Biochemist: An arginine, long and positively charged, projects from a helix at our site on bacterial holo-[acyl-carrier-protein] synthase. The binder is a nanobody of 126 residues.

The target sequence is: MFSVGTDIVAISRISEELAERILSEEEKKIYNSFKSVKRKKEFVAGRFAAKEAFIKAYGEKNLDFKKIEFLKDENGKPIPGKKLKKLLNDIELQVSISHEKEYAIAVVIVLRRDEK

The starting nanobody is: QVQLVESGGGLVQAGDSLRLSCAASGRTYINDADGWFRQALGKEREFVAVIMWIFGETYYTDSVKGRFTISRDNAKNTVYLQMNSLKPEDTAVYYCARGRGSSIRPELLEGEVDYWGQGTQVTVSS

Computed backbone of the complex, before any changes:
Amino acid sequence: MFSVGTDIVAISRISEELAERILSEEEKKIYNSFKSVKRKKEFVAGRFAAKEAFIKAYGEKNLDFKKIEFLKDENGKPIPGKKLKKLLNDIELQVSISHEKEYAIAVVIVLRRDEK
Amino acid sequence: QVQLVESGGGLVQAGDSLRLSCAASGRTYINDADGWFRQALGKEREFVAVIMWIFGETYYTDSVKGRFTISRDNAKNTVYLQMNSLKPEDTAVYYCARGRGSSIRPELLEGEVDYWGQGTQVTVSS
């Protein structure tokens, strides 16, 4: 059985304080690699949207945002980081993030394997 | 579970100030939105103010903007509503509310509230 979550975030609401509140140590490394404030805001907005989308798909409202970690593969595609993989255990996850000037959107699909 | 307990309501005269408190017990989360709603006799409950810790933002309904201030003391797990320049139309039962903050809307909608306080009466005489 799979569940889907989506979220859309206004990039204008992104601040350095929000980044500190929600990003893991590994996500901060990616954040700090960007030179422009615009790219930093886009990154944080995308990760916030992905974390919210995950919560909606996963169904657990009381998760630490820093544990819902999304890193990048070699092509820049968002992938679950080790903190999120630890939470997922035997649950599979797909994530996609897109942004346009004012907004970032994320979709998360969670597949729970039914063992019955 | 979270419990919300309001205090500070009462009877005051127009132009007076009053400070409401909402003590929360139980677990708190980074994306909690804490707010106040009010319900006047014979009317629907309406949004008054919200503070969203994750965004570091406050938002107010138009009729109270500039007169009311919402704040939070994280150490006491307590949310305050400072109400200045009170008017008879501010007379209502005031409810503390906690829900999850919106990613795109600045206000807290009633359907998004997970926990309600019992309400405290505020009466403003002319």
């Amino acid at each position: 059985m799979f569940s889907v979550g989506t979220d859309i975030v206004a990039i204008s609401r992104i601040s350095e304080e929000l980044a500190e509140r929600i990003l893991s140590e590994e996500e901060k490394k990616i954040y700090n690699s960007f030179k422009s404030v615009k790219r930093k805001k886009e990154f944080v907005a995308g990760r916030f949207a992905a974390k919210e989308a995950f919560i909606k798909a996963y169904g657990e409202k009381n998760l630490d945002f820093k544990k819902i970690e999304f890193l990048k593969d070699e092509n820049g595609k968002p992938i679950p980081g080790k903190k999120l993989k630890k939470l997922l255990n035997d649950i599979e996850l797909q994530v996609s993030i897109s942004h346009e000037k004012e907004y970032a959107i994320a979709v998360v699909i969670v597949l729970r394997r039914d063992e019955k | 579970q979270v419990q919300l307990v309001e205090s500070g309501g009462g009877l005051v005269q127009a132009g007076d100030s009053l400070r409401l408190s909402c003590a929360a017990s139980g677990r708190t989360y980074i994306n909690d939105a804490d707010g106040w709603f009010r319900q006047a006799l014979g009317k629907e409950r309406e949004f008054v103010a919200v503070i969203m810790w994750i965004f570091g933002e406050t938002y107010y309904t138009d009729s109270v903007k500039g007169r009311f201030t919402i704040s939070r003391d994280n150490a006491k797990n307590t949310v305050y509503l400072q109400m200045n320049s009170l008017k008879p139309e501010d007379t209502a039962v005031y409810y503390c509310a906690r829900g999850r903050g919106s990613s795109i809307r600045p206000e807290l909608l009633e359907g998004e509230v997970d926990y309600w306080g019992q309400g405290t009466q505020v009466t403003v005489s002319s």

Structural biologist: Every structure and binding outcome here is computed, and nothing is measured. Numbering runs sequentially along each chain, with no antibody scheme.

Biochemist: I claim that the G56S variant binds better than the starting design. Do you agree?

Structural biologist: I agree, it is predicted to bind better. The starting design has no reliable placement on the target, whereas Ser56 in CDR2 hydrogen bonds to the target's Glu17 and Arg21. A hydroxyl can both donate and accept, which probably suits this oppositely charged pair. This variant becomes the running best.

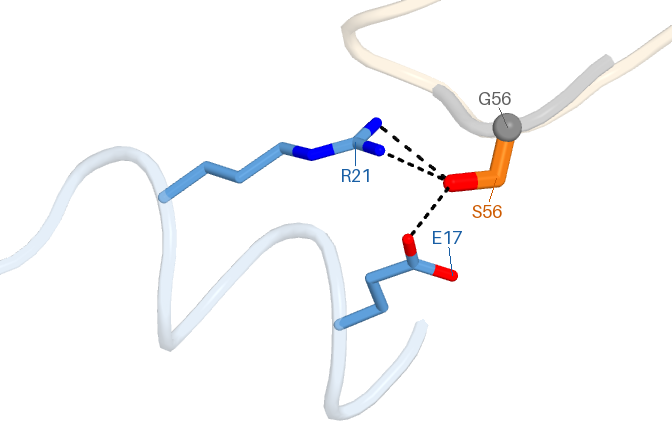
G56S beside target Glu17 and Arg21, with the old residue in gray, the new side chain in orange and target residues in blue. Dashes in these pictures mark polar contacts in a single prediction; some don't hold up in repeat predictions, and the text doesn't count them.

Biochemist: Does I104S improve affinity?

Structural biologist: No, predicted affinity drops. Ile104 in CDR3 rests against the target's strand residues Ile8, Val9, Ala10 and Tyr103, and with serine the binding position becomes uncertain. This design seems to need that hydrophobic contact, so the swap is set aside.

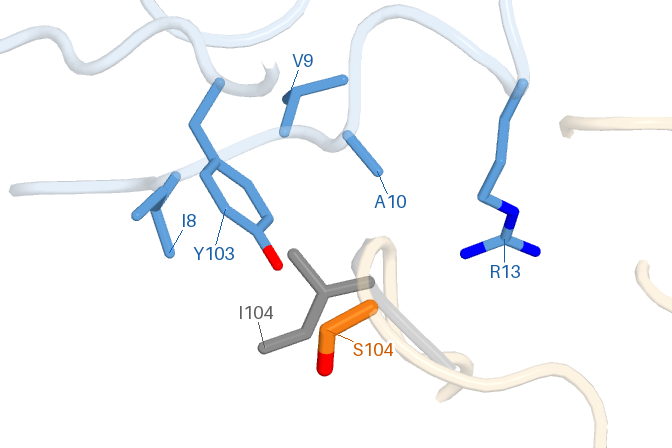
I104S laid onto the earlier design's pose, with target Ile8, Val9, Ala10, Arg13 and Tyr103.

Biochemist: Choose a label for Y29L: beneficial, detrimental or neutral.

Structural biologist: Neutral, by prediction. Tyr29 in CDR1 lies against the target's Ile55 and Lys61, while leucine contacts Lys61 and Asn62 in a target loop. That looks like an even trade, and the running best stands.

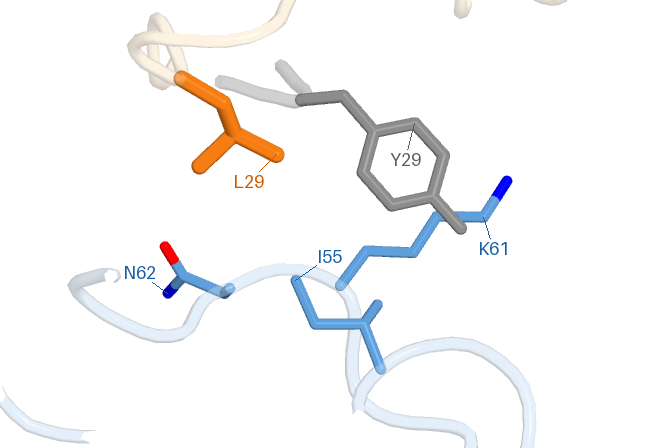
Y29L near target Ile55, Lys61 and Asn62.

Biochemist: After W53L, does the nanobody bind more or less avidly?

Structural biologist: Apparently neither; modelled binding is about the same. Trp53 in CDR2 leans on the target's Arg21 and hydrogen bonds to it through the backbone. Leucine keeps only the bond. Elsewhere, binder Tyr29 and Asn31 gain contacts with target Asn62 and Phe65 respectively, which may compensate. Trp53 stays.

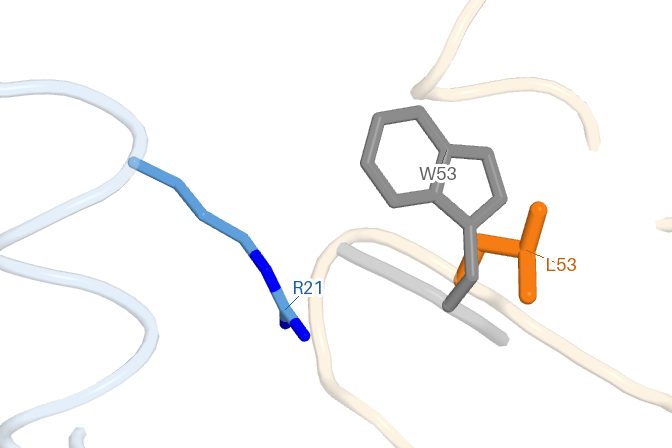
W53L beside target Arg21.

Biochemist: Were the binder to carry S102G, how would it fare?

Structural biologist: It is expected to be on par with the running best. This CDR3 position bonds to the target's Arg13 through its backbone, which glycine can also do. Contact with target Val9 passes from binder Ser103 to Phe55. The swap is not kept.

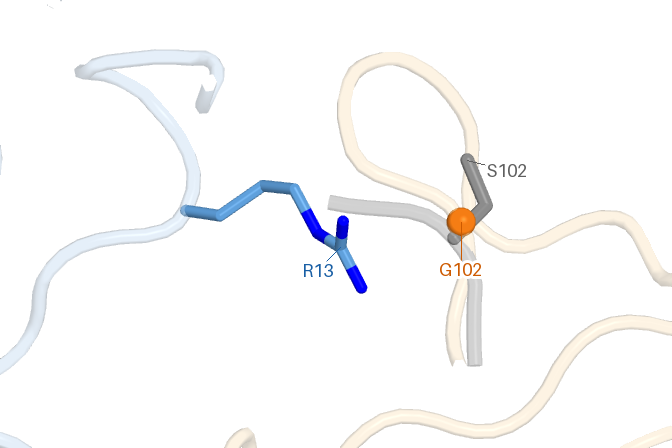
S102G beside target Arg13.

Biochemist: How does binding shift, if at all, with Y29L, S103N and I104S together?

Structural biologist: Predicted binding shifts sharply downward, and the variant has no dependable pose. In the running best, binder Ser103 hydrogen bonds to target Asp7, touches Val9 and uses its backbone to bond with Ala10 and Arg13. Changing it along with Ile104 may unsettle CDR3, while the binder's Tyr29 is replaced too. I cannot divide the blame among the three, and none is kept here.

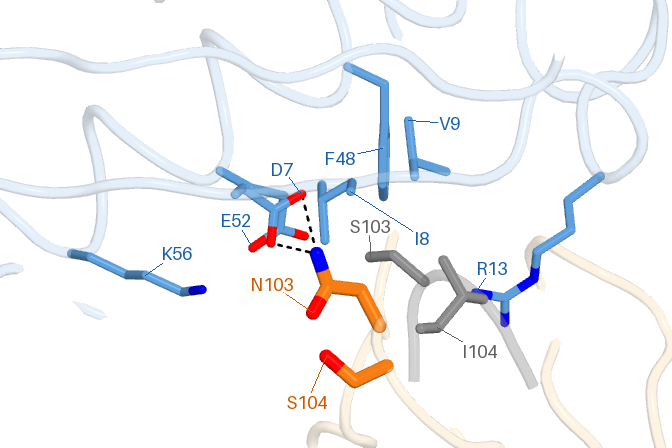
S103N and I104S among target Asp7, Ile8, Val9, Arg13, Phe48, Glu52 and Lys56.

Biochemist: My claim is that a variant with N31Y, M52A and I104Y beats the running best. Agree or disagree?

Structural biologist: Disagree; it is predicted to bind worse. Beforehand, binder Asn31 only grazes target Phe48 and Glu52, Met52 grazes target Arg13, and Ile104 sits on the strand residues. Afterward, the placement is too uncertain to read. Two bulky tyrosines might crowd the interface, but no swap is isolated. The running best is unchanged.

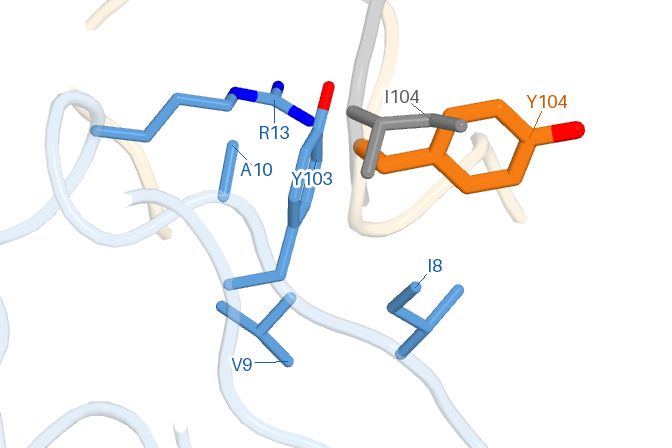
I104Y with target Ile8, Val9, Ala10, Arg13 and Tyr103.

Biochemist: Does W53Y raise affinity for the target?

Structural biologist: No, computed affinity is steady, so Trp53 remains. Like leucine, tyrosine keeps the backbone bond to target Arg21 and loses the packing, while binder Tyr29 picks up target Asn62. Three side chains faring alike suggests that the backbone does the main work here.

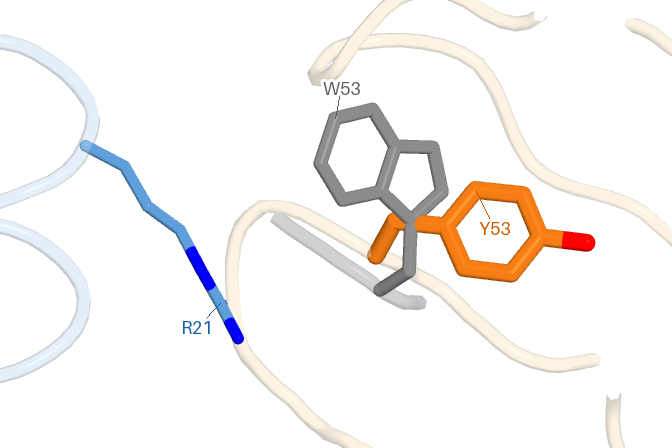
W53Y beside target Arg21.

Biochemist: Is the combination of Y29L, I30L and M52R beneficial, detrimental or neutral?

Structural biologist: Beneficial in the predictions, and all three swaps enter the running best. Binder Leu29 again trades target Ile55 for Asn62 while keeping Lys61. Binder Ile30 rests on target Phe65, whereas Leu30 just brushes Arg21, and the binder's Asn31 takes up contact with Phe65. Arg52 in CDR2 replaces a faint contact with a positive charge near the target's Arg13, which would ordinarily repel. These contacts don't explain the gain. Y29L alone is neutral, so one or both of the other swaps probably contribute.

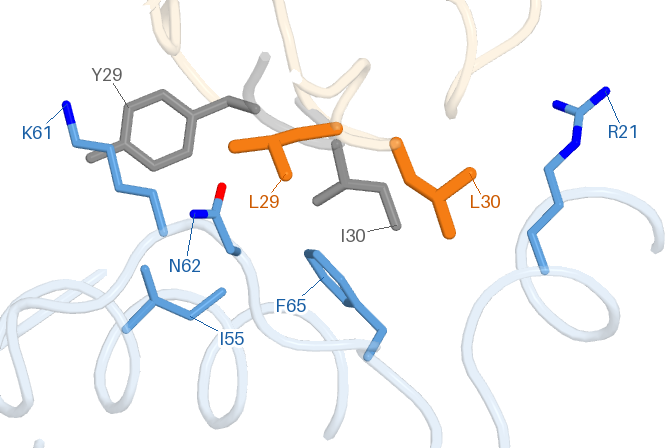
Y29L and I30L with target Arg21, Ile55, Lys61, Asn62 and Phe65.

Biochemist: With L29F, S56R and L108P, is binding more or less avid?

Structural biologist: Less avid, as modelled, so these are dropped. Binder Phe29 gives up target Lys61 and Asn62 and scarcely reaches Ile55. Binder Arg56 replaces a hydrogen bond to target Arg21 with a like charge pressed against it. Position 108 in CDR3 has no consistent target contact either way. Although binder Ile54 gains target Phe48, Arg27 loses target Asn62, and Asn31 loses target Glu52 and Phe65. Repulsion and a loosened CDR1 are both plausible causes.

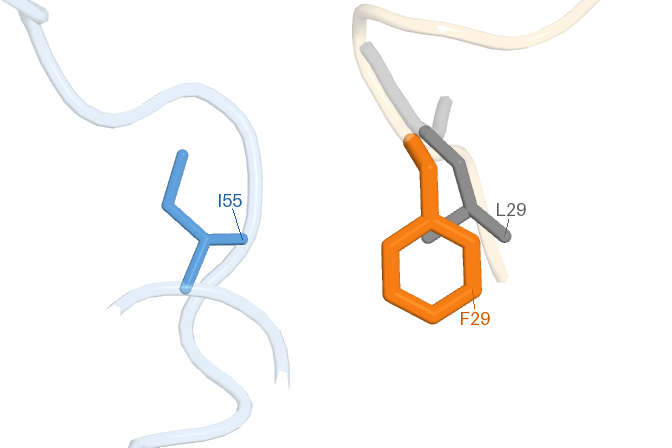
L29F near target Ile55, with the old binder laid onto the new pose.

Biochemist: How would an R100L variant fare against the running best?

Structural biologist: It is expected to fare far worse. Arg100 in CDR3 forms a salt bridge with Glu52 on a target helix. Leucine has no charge to offer, and the nanobody can no longer be placed reliably. I infer that the bridge is an anchor, and Arg100 stays.

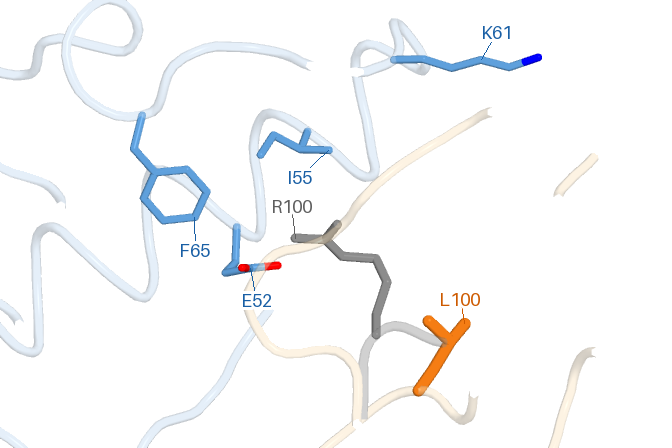
R100L with target Glu52, Ile55, Lys61 and Phe65.

Biochemist: Which way does binding shift, if at all, with S103N alone?

Structural biologist: Predicted binding shifts upward, and the swap is carried forward. Asparagine retains serine's contacts with target Asp7, Val9, Ala10 and Arg13, then adds a hydrogen bond to Glu52 and packing against Phe48. Its longer amide side chain appears to span the two acidic residues. Binder Ile54 also meets target Phe48, and binder Arg105 gains a backbone bond to target Arg13.

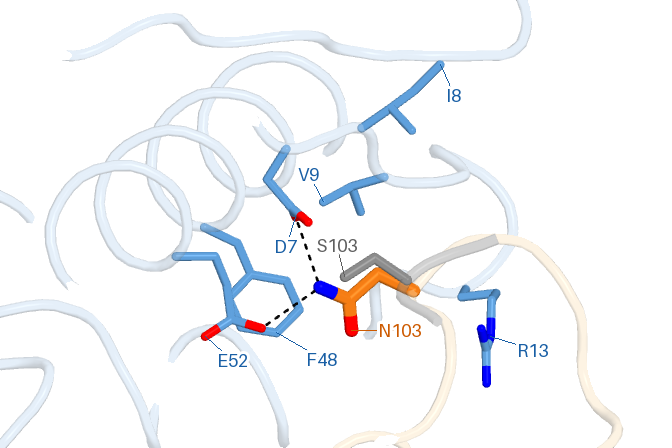
S103N among target Asp7, Ile8, Val9, Arg13, Phe48 and Glu52.

Biochemist: Suppose I claim that I104S improves on this running best. Do you agree?

Structural biologist: I agree, it is predicted to bind better, and it is kept. Ile104 now contacts just Ile8 and Tyr103 of the target, and serine touches both too, so the contacts leave the gain unexplained. The same swap hurts in the earlier design, and Asn103 may now steady the loop enough to spare the isoleucine. Yet that cannot be the whole reason, since the much poorer Y29L, S103N and I104S variant has Asn103 as well. It lacks only I30L and M52R, so one or both seem to matter.

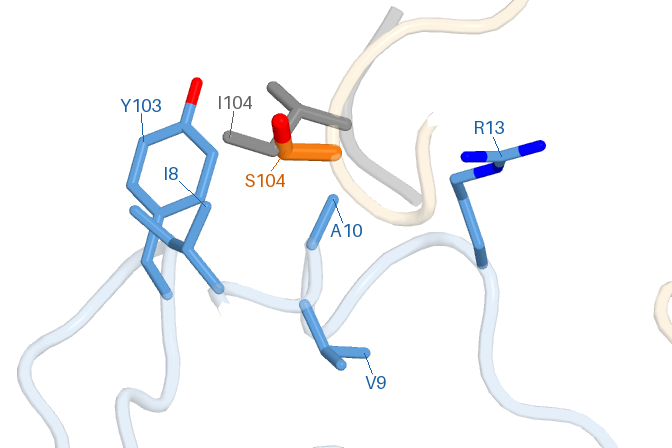
I104S with target Ile8, Val9, Ala10, Arg13 and Tyr103.

Biochemist: Does N103L improve affinity?

Structural biologist: No, computed affinity drops steeply, and the swap is rejected. Leucine keeps target Val9 and the backbone bond to Arg13, but loses the bonds to Asp7, Glu52 and Ala10 and the contact with Phe48. The pose moves, parting binder Leu29, Asn31 and Glu57 from target Lys61, Glu52 and Arg13 respectively. Leucine is close to asparagine in size, so the missing polarity is the likely cause.

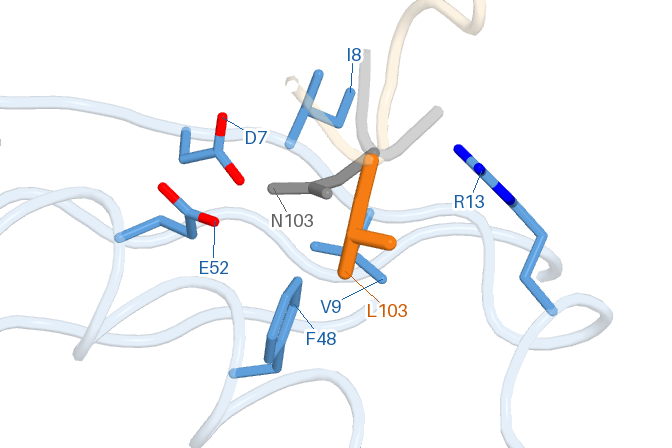
N103L among target Asp7, Ile8, Val9, Arg13, Phe48 and Glu52.

Biochemist: Which label fits N103S: beneficial, detrimental or neutral?

Structural biologist: Strongly detrimental, by prediction, so Asn103 stays. Its whole network gives way to a glancing contact with target Arg13. Binder Glu57 and Ser102 lose their hold on that arginine, and Leu30 leaves target Phe65. Serine serves at this position when binder Ile104 is next door, so the loop seems to tolerate serine at either position in a suitable background, but not at both.

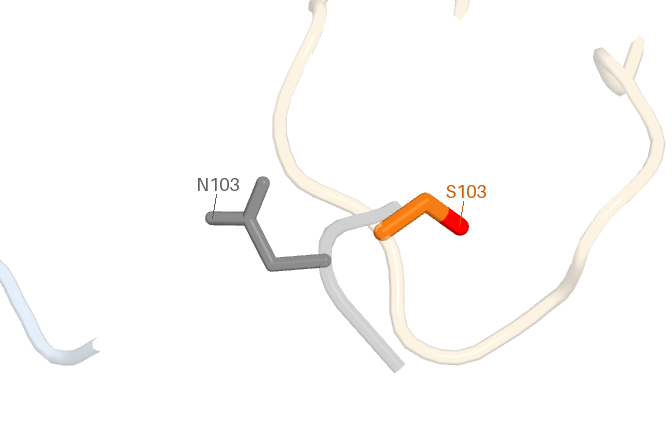
N103S with the old binder laid onto the new pose and no target residue near enough to be drawn.

Biochemist: Which design is best overall?

Structural biologist: The one carrying Y29L, I30L, M52R, G56S, S103N and I104S. It is predicted to bind far better than the start, with a confidently modelled interface.

Its sequence is: QVQLVESGGGLVQAGDSLRLSCAASGRTLLNDADGWFRQALGKEREFVAVIRWIFSETYYTDSVKGRFTISRDNAKNTVYLQMNSLKPEDTAVYYCARGRGSNSRPELLEGEVDYWGQGTQVTVSS

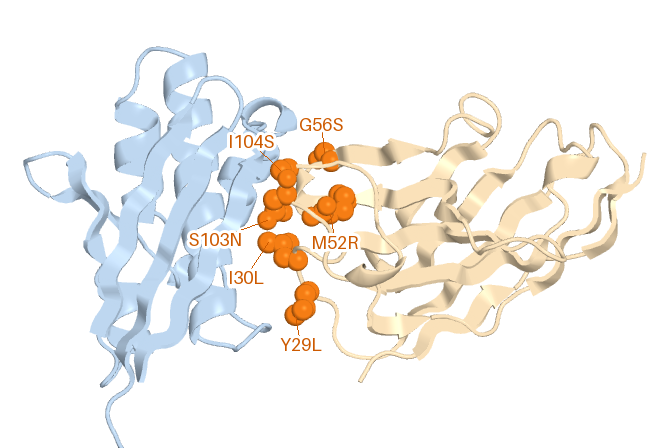
The final complex, with the target in pale blue, the binder in pale orange and side chains that differ from the start as orange spheres.

Biochemist: What does this target want from a binder?

Structural biologist: The predictions favor a CDR3 that answers the target's acidic residues, with a positive Arg100 for Glu52 and the amide of Asn103 for both Asp7 and Glu52. Backbone bonds from binder positions 102, 103 and 105 hold the target's Arg13, which also forms a salt bridge with binder Glu57.

In CDR2, they favor the small, polar Ser56 facing target Arg21. Binder Ile54 and Phe55 together cover the target's hydrophobic Leu18, Ile22, Phe48 and Phe65, although no swap tests them. In CDR1, Leu29 meets the target's Lys61 and Asn62, while Leu30 and Asn31 rest on its Phe65. Binder positions 53 and 102, which bond through the backbone, tolerate the swaps tried.

The predictions argue against leucine at binder position 100 or 103 and, less certainly, against a positive charge at 56. They favor Ser104 only alongside Asn103 in the design that also carries Leu30 and Arg52, and they disfavor serine at 103 and 104 together.